# Minibinder design review: a PemK/MazF family toxin

The target is a type II toxin-antitoxin system PemK/MazF family toxin from Cetobacterium sp.

Target sequence: MPMLKGEVWLAEFPFEEDPNQSKIRPVVILDNGNLEHLKVLSVKITSKFARDEYDVPLLYWQQAKLRFPSIARTSKFMYLPKSVFKYRLGDLHDDDMKLLETKFMEFIMNSNK

Starting binder: DSELERELFSLALEIAQLMRIYIEAKRLSGNSEEARNLKKLIKKKLKRLRSLYKEYEKEKKEEEKQ

This is the structural model for those sequences.
Amino acid sequence: MPMLKGEVWLAEFPFEEDPNQSKIRPVVILDNGNLEHLKVLSVKITSKFARDEYDVPLLYWQQAKLRFPSIARTSKFMYLPKSVFKYRLGDLHDDDMKLLETKFMEFIMNSNK
Amino acid sequence: DSELERELFSLALEIAQLMRIYIEAKRLSGNSEEARNLKKLIKKKLKRLRSLYKEYEKEKKEEEKQ
């Protein structure tokens, strides 16, 4: 099936400090747009504590089939090749997804300040 | 999802992609005319996004009063 907005996957996500290395982690798809045919705009999901105002607590993490209470770290969005997406877990609850979309827009709006 | 919400998110996605293209252009060729033009386009679209976002917030607040 196509990889759609709101889907939660296990994917290889590169380390911030060394992009040549990666680990498997949950991500949520923001857009499988037509701007790049082989890449998907994704946001990192982590069970670590929120770090800034753009981290979105996932209230309904269990419905998304995540194992732990988690946040979506909006500041860590990335265009990932489809080949790094390994396993589909489920979908974000609509309320969590809407907040994530709002925080993404806010993060973009505050760029270059 | 309202039409305004879809427009906002679509514009934010476009801006994110333009920012990616701008960063790559700066990396490859420095502060070229093309990079400067991309930065100007991004700033213009950010102004539009902020304007639309204010309208969205206004609509959300009116809905909460119902």

All structures and verdicts here come from computed predictions of the interface, with no affinity measured.

## The two binder helices and target Phe104 to Met109

The first variant is p.Leu13Val/p.Ile42Leu. Binder Leu13, in helix 1, rests against target Asp31 and Phe104, while Ile42, in helix 2, only grazes target Asn112. The pair is expected to leave binding about as is, so the starting design remains the template. Val13 trades Phe104 for target Leu41, and Leu42 makes no lasting contact. One hydrophobic contact may simply replace another.

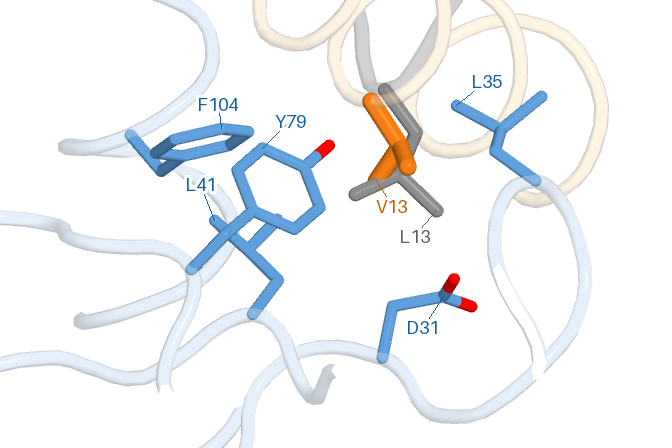
The p.Leu13Val site with target Asp31, Leu41 and Phe104, with the old side chain gray, the new one orange and target residues blue. Only one of the repeated predictions is pictured each time, with dashes for its possible hydrogen bonds; only those that persist from model to model count as bonds in the text.

In p.Leu8Ala/p.Tyr53Glu, Leu8 starts against target Met105, while Tyr53 lies on target Met109 and hydrogen-bonds to target Glu106. Once both mutations are made, the predicted interaction is undermined. Ala8 hardly reaches Met105, and Glu53 keeps only Met109. Reduced hydrophobic cover and an acid near Glu106 could both contribute.

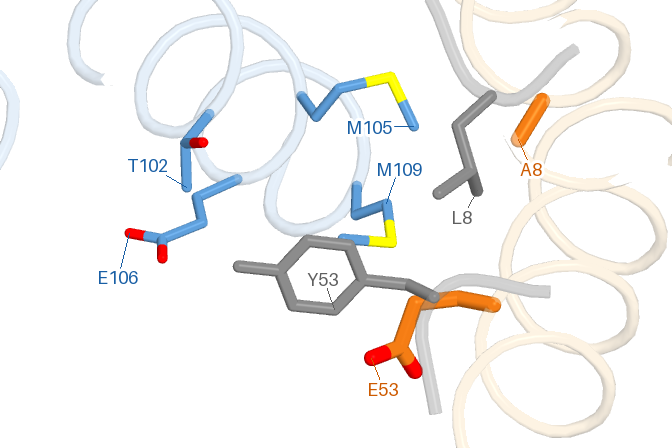
Mutations p.Tyr53Glu and p.Leu8Ala with target Thr102, Met105, Glu106 and Met109.

Next is p.Leu46Met/p.Tyr53Phe, which removes the hydroxyl of Tyr53 and replaces a leucine lying on target Ile108 and Met109. Predicted verdict: impaired binder. Met46 additionally reaches target Ser111, which binder Met19 loses. Phe53 touches target Thr102, Glu106 and Met109 without the hydrogen bond. That loss may matter, but its effect cannot be separated from that of Met46.

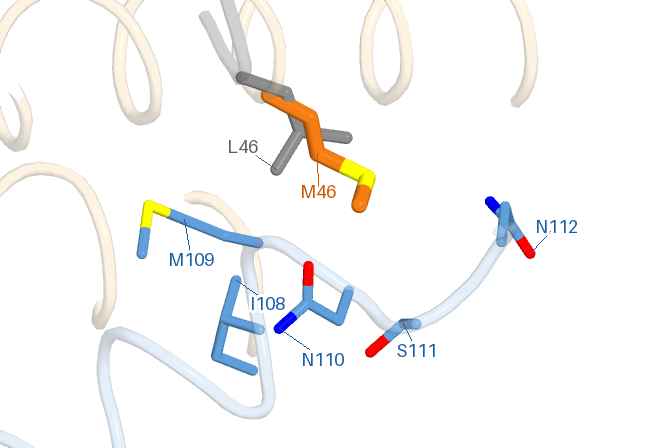
The p.Leu46Met site with target Ile108, Met109 and Ser111.

Variant p.Phe9Lys/p.Tyr53Lys replaces Tyr53 and a second ring, Phe9, which nestles among target Lys5, Leu30, Glu101 and Phe104. It is expected to weaken binding greatly. Lys9 gives up that packing and sits near the like charge of Lys5, while Lys53 retains only Met109. Repulsion and lost hydrophobic contact are plausible causes.

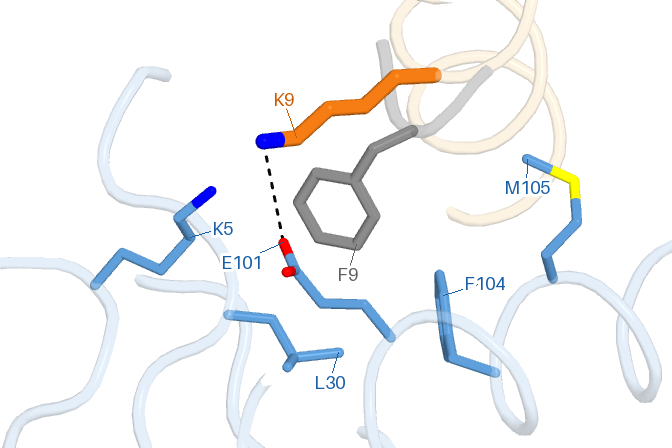
The p.Phe9Lys site with target Lys5, Leu30, Glu101 and Phe104.

Variant p.Leu13Met/p.Tyr53Ile alters the binder's contacts with target Asp31 and Phe104 on one side, and Glu106 and Met109 on the other. With these substitutions, the modelled interaction is severely undermined. No reliable binding arrangement emerges, so there are no contacts to explain why.

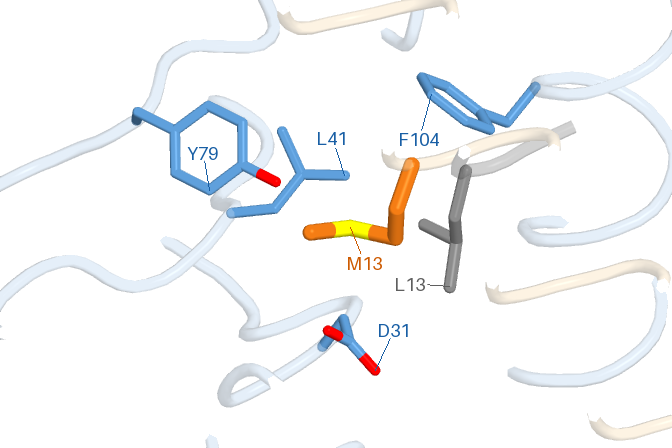
The p.Leu13Met site with target Asp31, Leu41, Tyr79 and Phe104.

## Helix 1, from target Met105 to Tyr79

In p.Leu8Phe/p.Arg20Gln, the binder changes its leucine on target Met105 and an arginine that leans on target Tyr79, near the like-charged target Lys39. The prediction is an impaired binder. Gln20 touches target Phe77, Met78 and Tyr79 and hydrogen-bonds to the Phe77 backbone. Phe8 keeps Met105, but neighboring Phe9 loses target Lys5, Leu30 and Phe104, suggesting that the added bulk may disturb local packing.

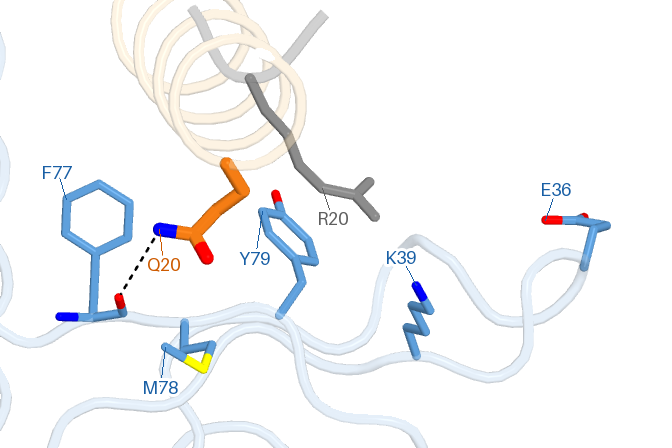
The p.Arg20Gln site with target Lys39, Phe77, Met78 and Tyr79.

Variant p.Leu8Phe/p.Arg20Asp changes the same residues facing target Met105 and Tyr79. It is expected to weaken binding sharply, and the binder cannot be placed with confidence. Since Phe8 is shared with the previous variant, aspartate looks less suitable than glutamine at position 20, perhaps because a short, charged side chain covers the aromatic surface poorly.

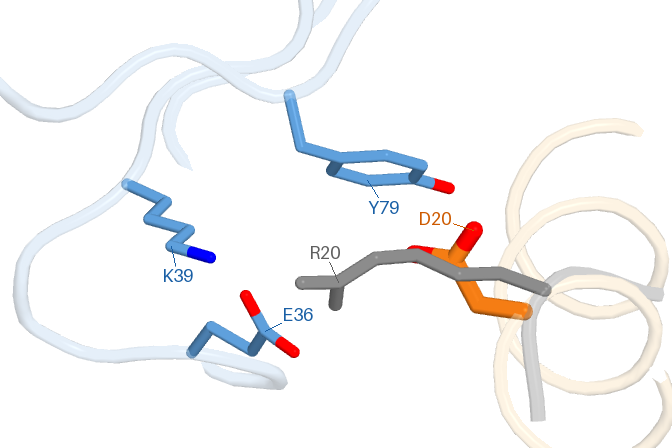
Mutation p.Arg20Asp, overlaid on the earlier design's pose, with target Glu36, Lys39 and Tyr79.

Variant p.Leu8Asn/p.Phe9Ile replaces adjacent residues that cover target Met105 and the patch around Leu30 and Phe104. After this change, the predicted interaction is badly undermined. The complex is too uncertain to interpret, though a polar residue against methionine is a possible liability.

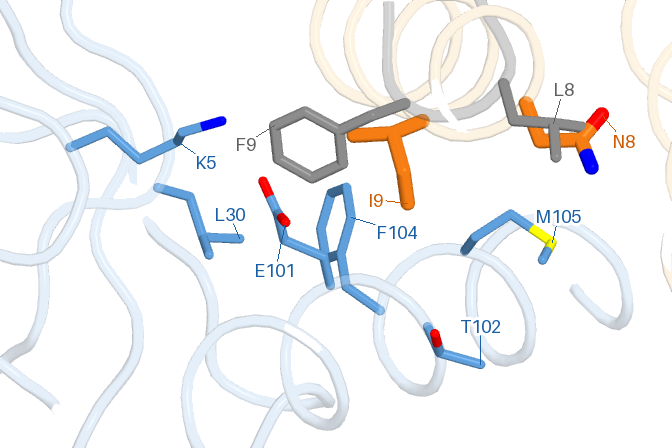
Mutations p.Phe9Ile and p.Leu8Asn with target Lys5, Leu30, Phe104 and Met105.

In p.Gln17Leu/p.Tyr53Leu, Gln17 initially touches target Leu35 and has a backbone hydrogen bond with target Tyr79, while Tyr53 bridges Glu106 and Met109. Computed verdict: strongly impaired binder. Leu17 lies against Leu35 and Tyr79, and Leu53 keeps Met109. Both hydrogen bonds disappear, but the contacts alone hardly explain so large a drop.

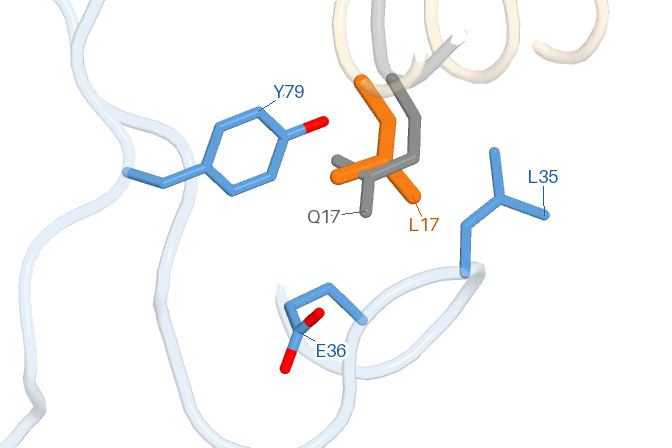
The p.Gln17Leu site with target Leu35, Glu36 and Tyr79.

Variant p.Phe9Val/p.Arg20Val shrinks the ring beside target Leu30 and Phe104 and the arginine on target Tyr79. It is expected to leave binding roughly unchanged and is not carried forward. Val9 touches only target Glu101, while Val20 keeps Tyr79 without a charge near Lys39, so a loss and a gain may cancel. Binder Tyr53 gains target Met105 and loses its bond to Glu106, suggesting that this bond is dispensable.

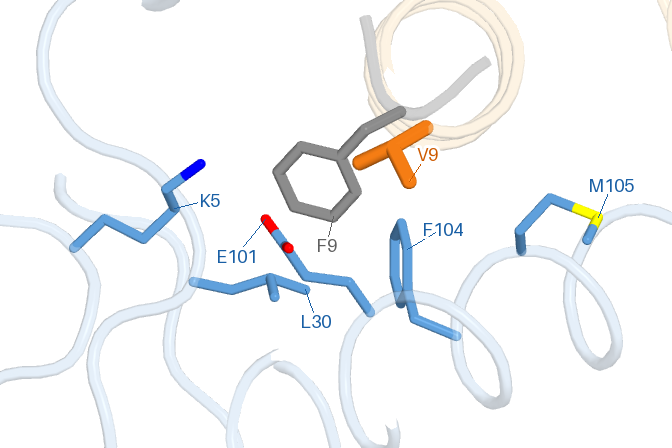
The p.Phe9Val site with target Leu30, Glu101 and Phe104.

## The hydrophobic face around target Phe104

Variant p.Phe9His/p.Leu49Gln replaces the phenylalanine on target Leu30 and Phe104, along with a helix 2 leucine on target Met109. Once these mutations are in, the modelled interaction is far weaker. No dependable pose results. Both bring polar groups to nonpolar surfaces, which may be the cause.

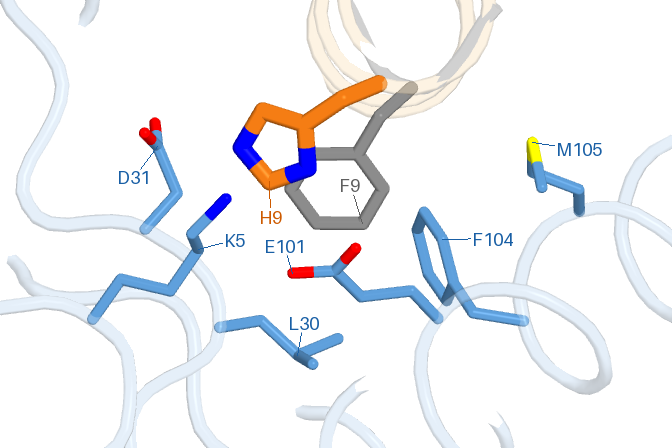
Mutation p.Phe9His, superposed on the earlier design's pose, with target Lys5, Leu30 and Phe104.

In p.Ala12Ser/p.Ala16Asn, Ala12 faces target Phe104 and Met105, and Ala16 faces target Phe77. The predicted verdict is a severely impaired binder, again without a trustworthy pose. Asparagine may be too large and polar for position 16, although serine could share the blame.

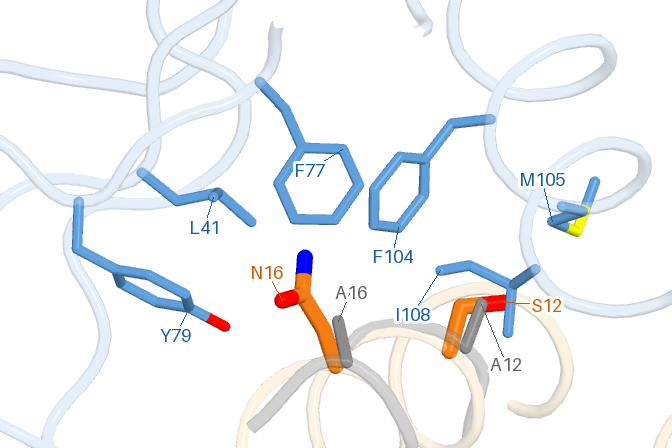
Mutations p.Ala16Asn and p.Ala12Ser, overlaid on the earlier design's pose, with target Phe77, Phe104 and Met105.

## The interface edges and the target's Leu35 loop

Variant p.Asp1Leu/p.Leu52Met changes the N-terminal aspartate, which forms a salt bridge with target Lys98, and a helix 2 leucine with no persistent target contact. It is expected to improve binding and becomes the template. Neither new residue touches the target consistently. Binder Phe9 gains target Met105 and Met19 loses target Ile108, but these shifts do not explain the improvement.

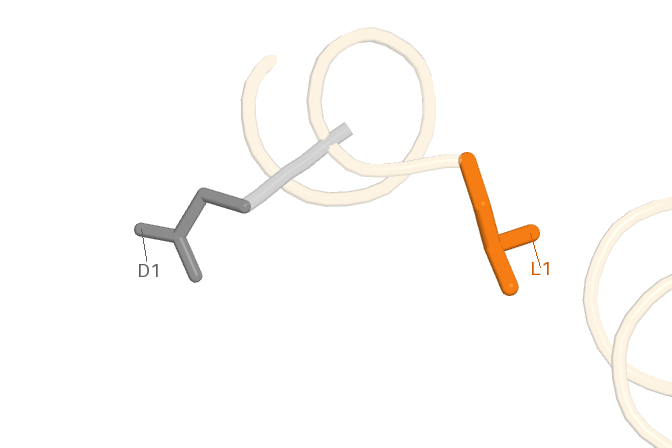
The p.Asp1Leu site, with the old binder laid onto the new pose and no target residue close enough to draw.

Next is p.Ala12Thr/p.Gln17Tyr. In this template, Ala12 touches target Phe104, Met105 and Ile108, and Gln17 meets target Leu35 and Tyr79. With both mutations made, the predicted interaction is strengthened, and both are carried forward. Thr12 keeps all its partners, while Tyr17 spreads across Leu35, Glu36 and Tyr79 and hydrogen-bonds to Glu36. Binder Ala16 gains Phe104 and Ile108, although Phe9 and Leu13 lose Phe104. Broader coverage of the loop and a reseated helix may both help.

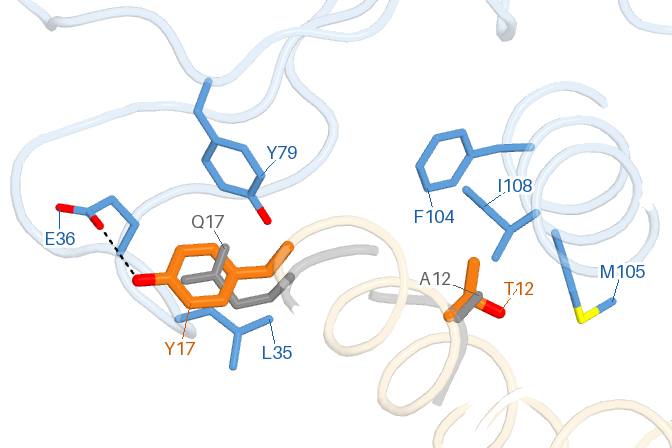
Mutations p.Gln17Tyr and p.Ala12Thr with target Leu35, Glu36, Tyr79, Phe104 and Ile108.

Variant p.Leu8Ser/p.Tyr17Gly replaces the leucine on target Met105 and the new tyrosine on target Leu35, Glu36 and Tyr79. Modelled verdict: impaired binder. Ser8 still touches Met105, but Gly17 offers only a backbone hydrogen bond with Tyr79. Lost packing is a likely cause, and glycine may also destabilize the helix.

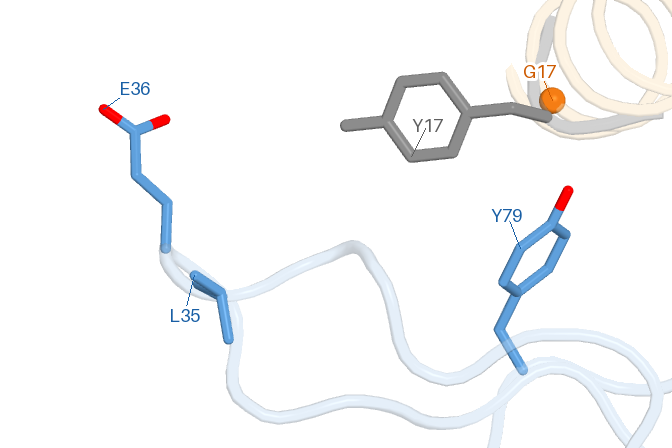
The p.Tyr17Gly site with target Leu35, Glu36 and Tyr79.

In p.Arg20Ile/p.Tyr53His, the template's Arg20 lies on target Phe77 and Tyr79, and its Tyr53 on target Met105 and Met109. The pair is expected to improve binding and is kept. Both new residues retain those partners. Isoleucine plausibly suits the aromatic patch better than a charged chain, while histidine preserves a ring over the methionines, but neither is tested alone. Binder Tyr17 loses target Glu36, so that hydrogen bond appears optional too.

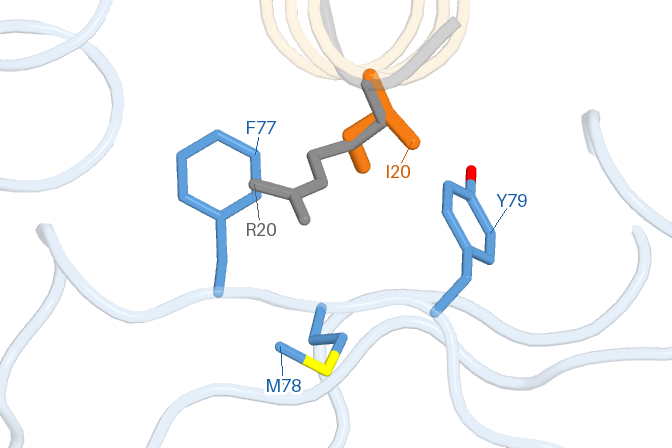
The p.Arg20Ile site with target Phe77, Met78 and Tyr79.

## What the target wants from a binder

The best design carries p.Asp1Leu/p.Ala12Thr/p.Gln17Tyr/p.Arg20Ile/p.Leu52Met/p.Tyr53His. It is predicted to bind far better than the starting design, with a confidently modelled interface.

Final binder: LSELERELFSLTLEIAYLMIIYIEAKRLSGNSEEARNLKKLIKKKLKRLRSMHKEYEKEKKEEEKQ

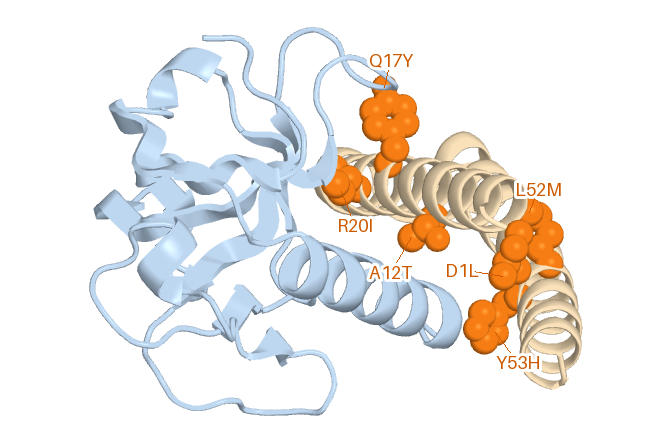
The whole final complex, with the target pale blue, the binder pale orange and side chains that differ from the start as orange spheres.

The predictions favor a mostly nonpolar face over target Phe104, Met105, Ile108 and Met109. Binder Leu8, Ile15, Met19, Leu46 and Leu49 supply aliphatic packing, with small residues, Thr12 and Ala16, in the middle. Position 9 does well with phenylalanine, and position 13 with leucine, though valine is tolerated at each in the pairs tried.

At target Leu35, Phe77 and Tyr79, the favored combination is tyrosine at binder position 17 and an uncharged, branched residue at 20, with isoleucine in the best design. Position 53 fares best with histidine or tyrosine over the target methionines. The final model also has a salt bridge from binder Glu5 to target Lys98 and a hydrogen bond from binder Arg50 to the target Met109 backbone, though neither binder residue is varied.

The predictions argue against lysine or histidine at binder position 9, aspartate at 20, glycine at 17, asparagine at 16, glutamine at 49, charged or aliphatic residues at 53, and replacing Leu8. Every variant pairs two mutations, so these cautions rest on combinations and may not hold for each mutation alone.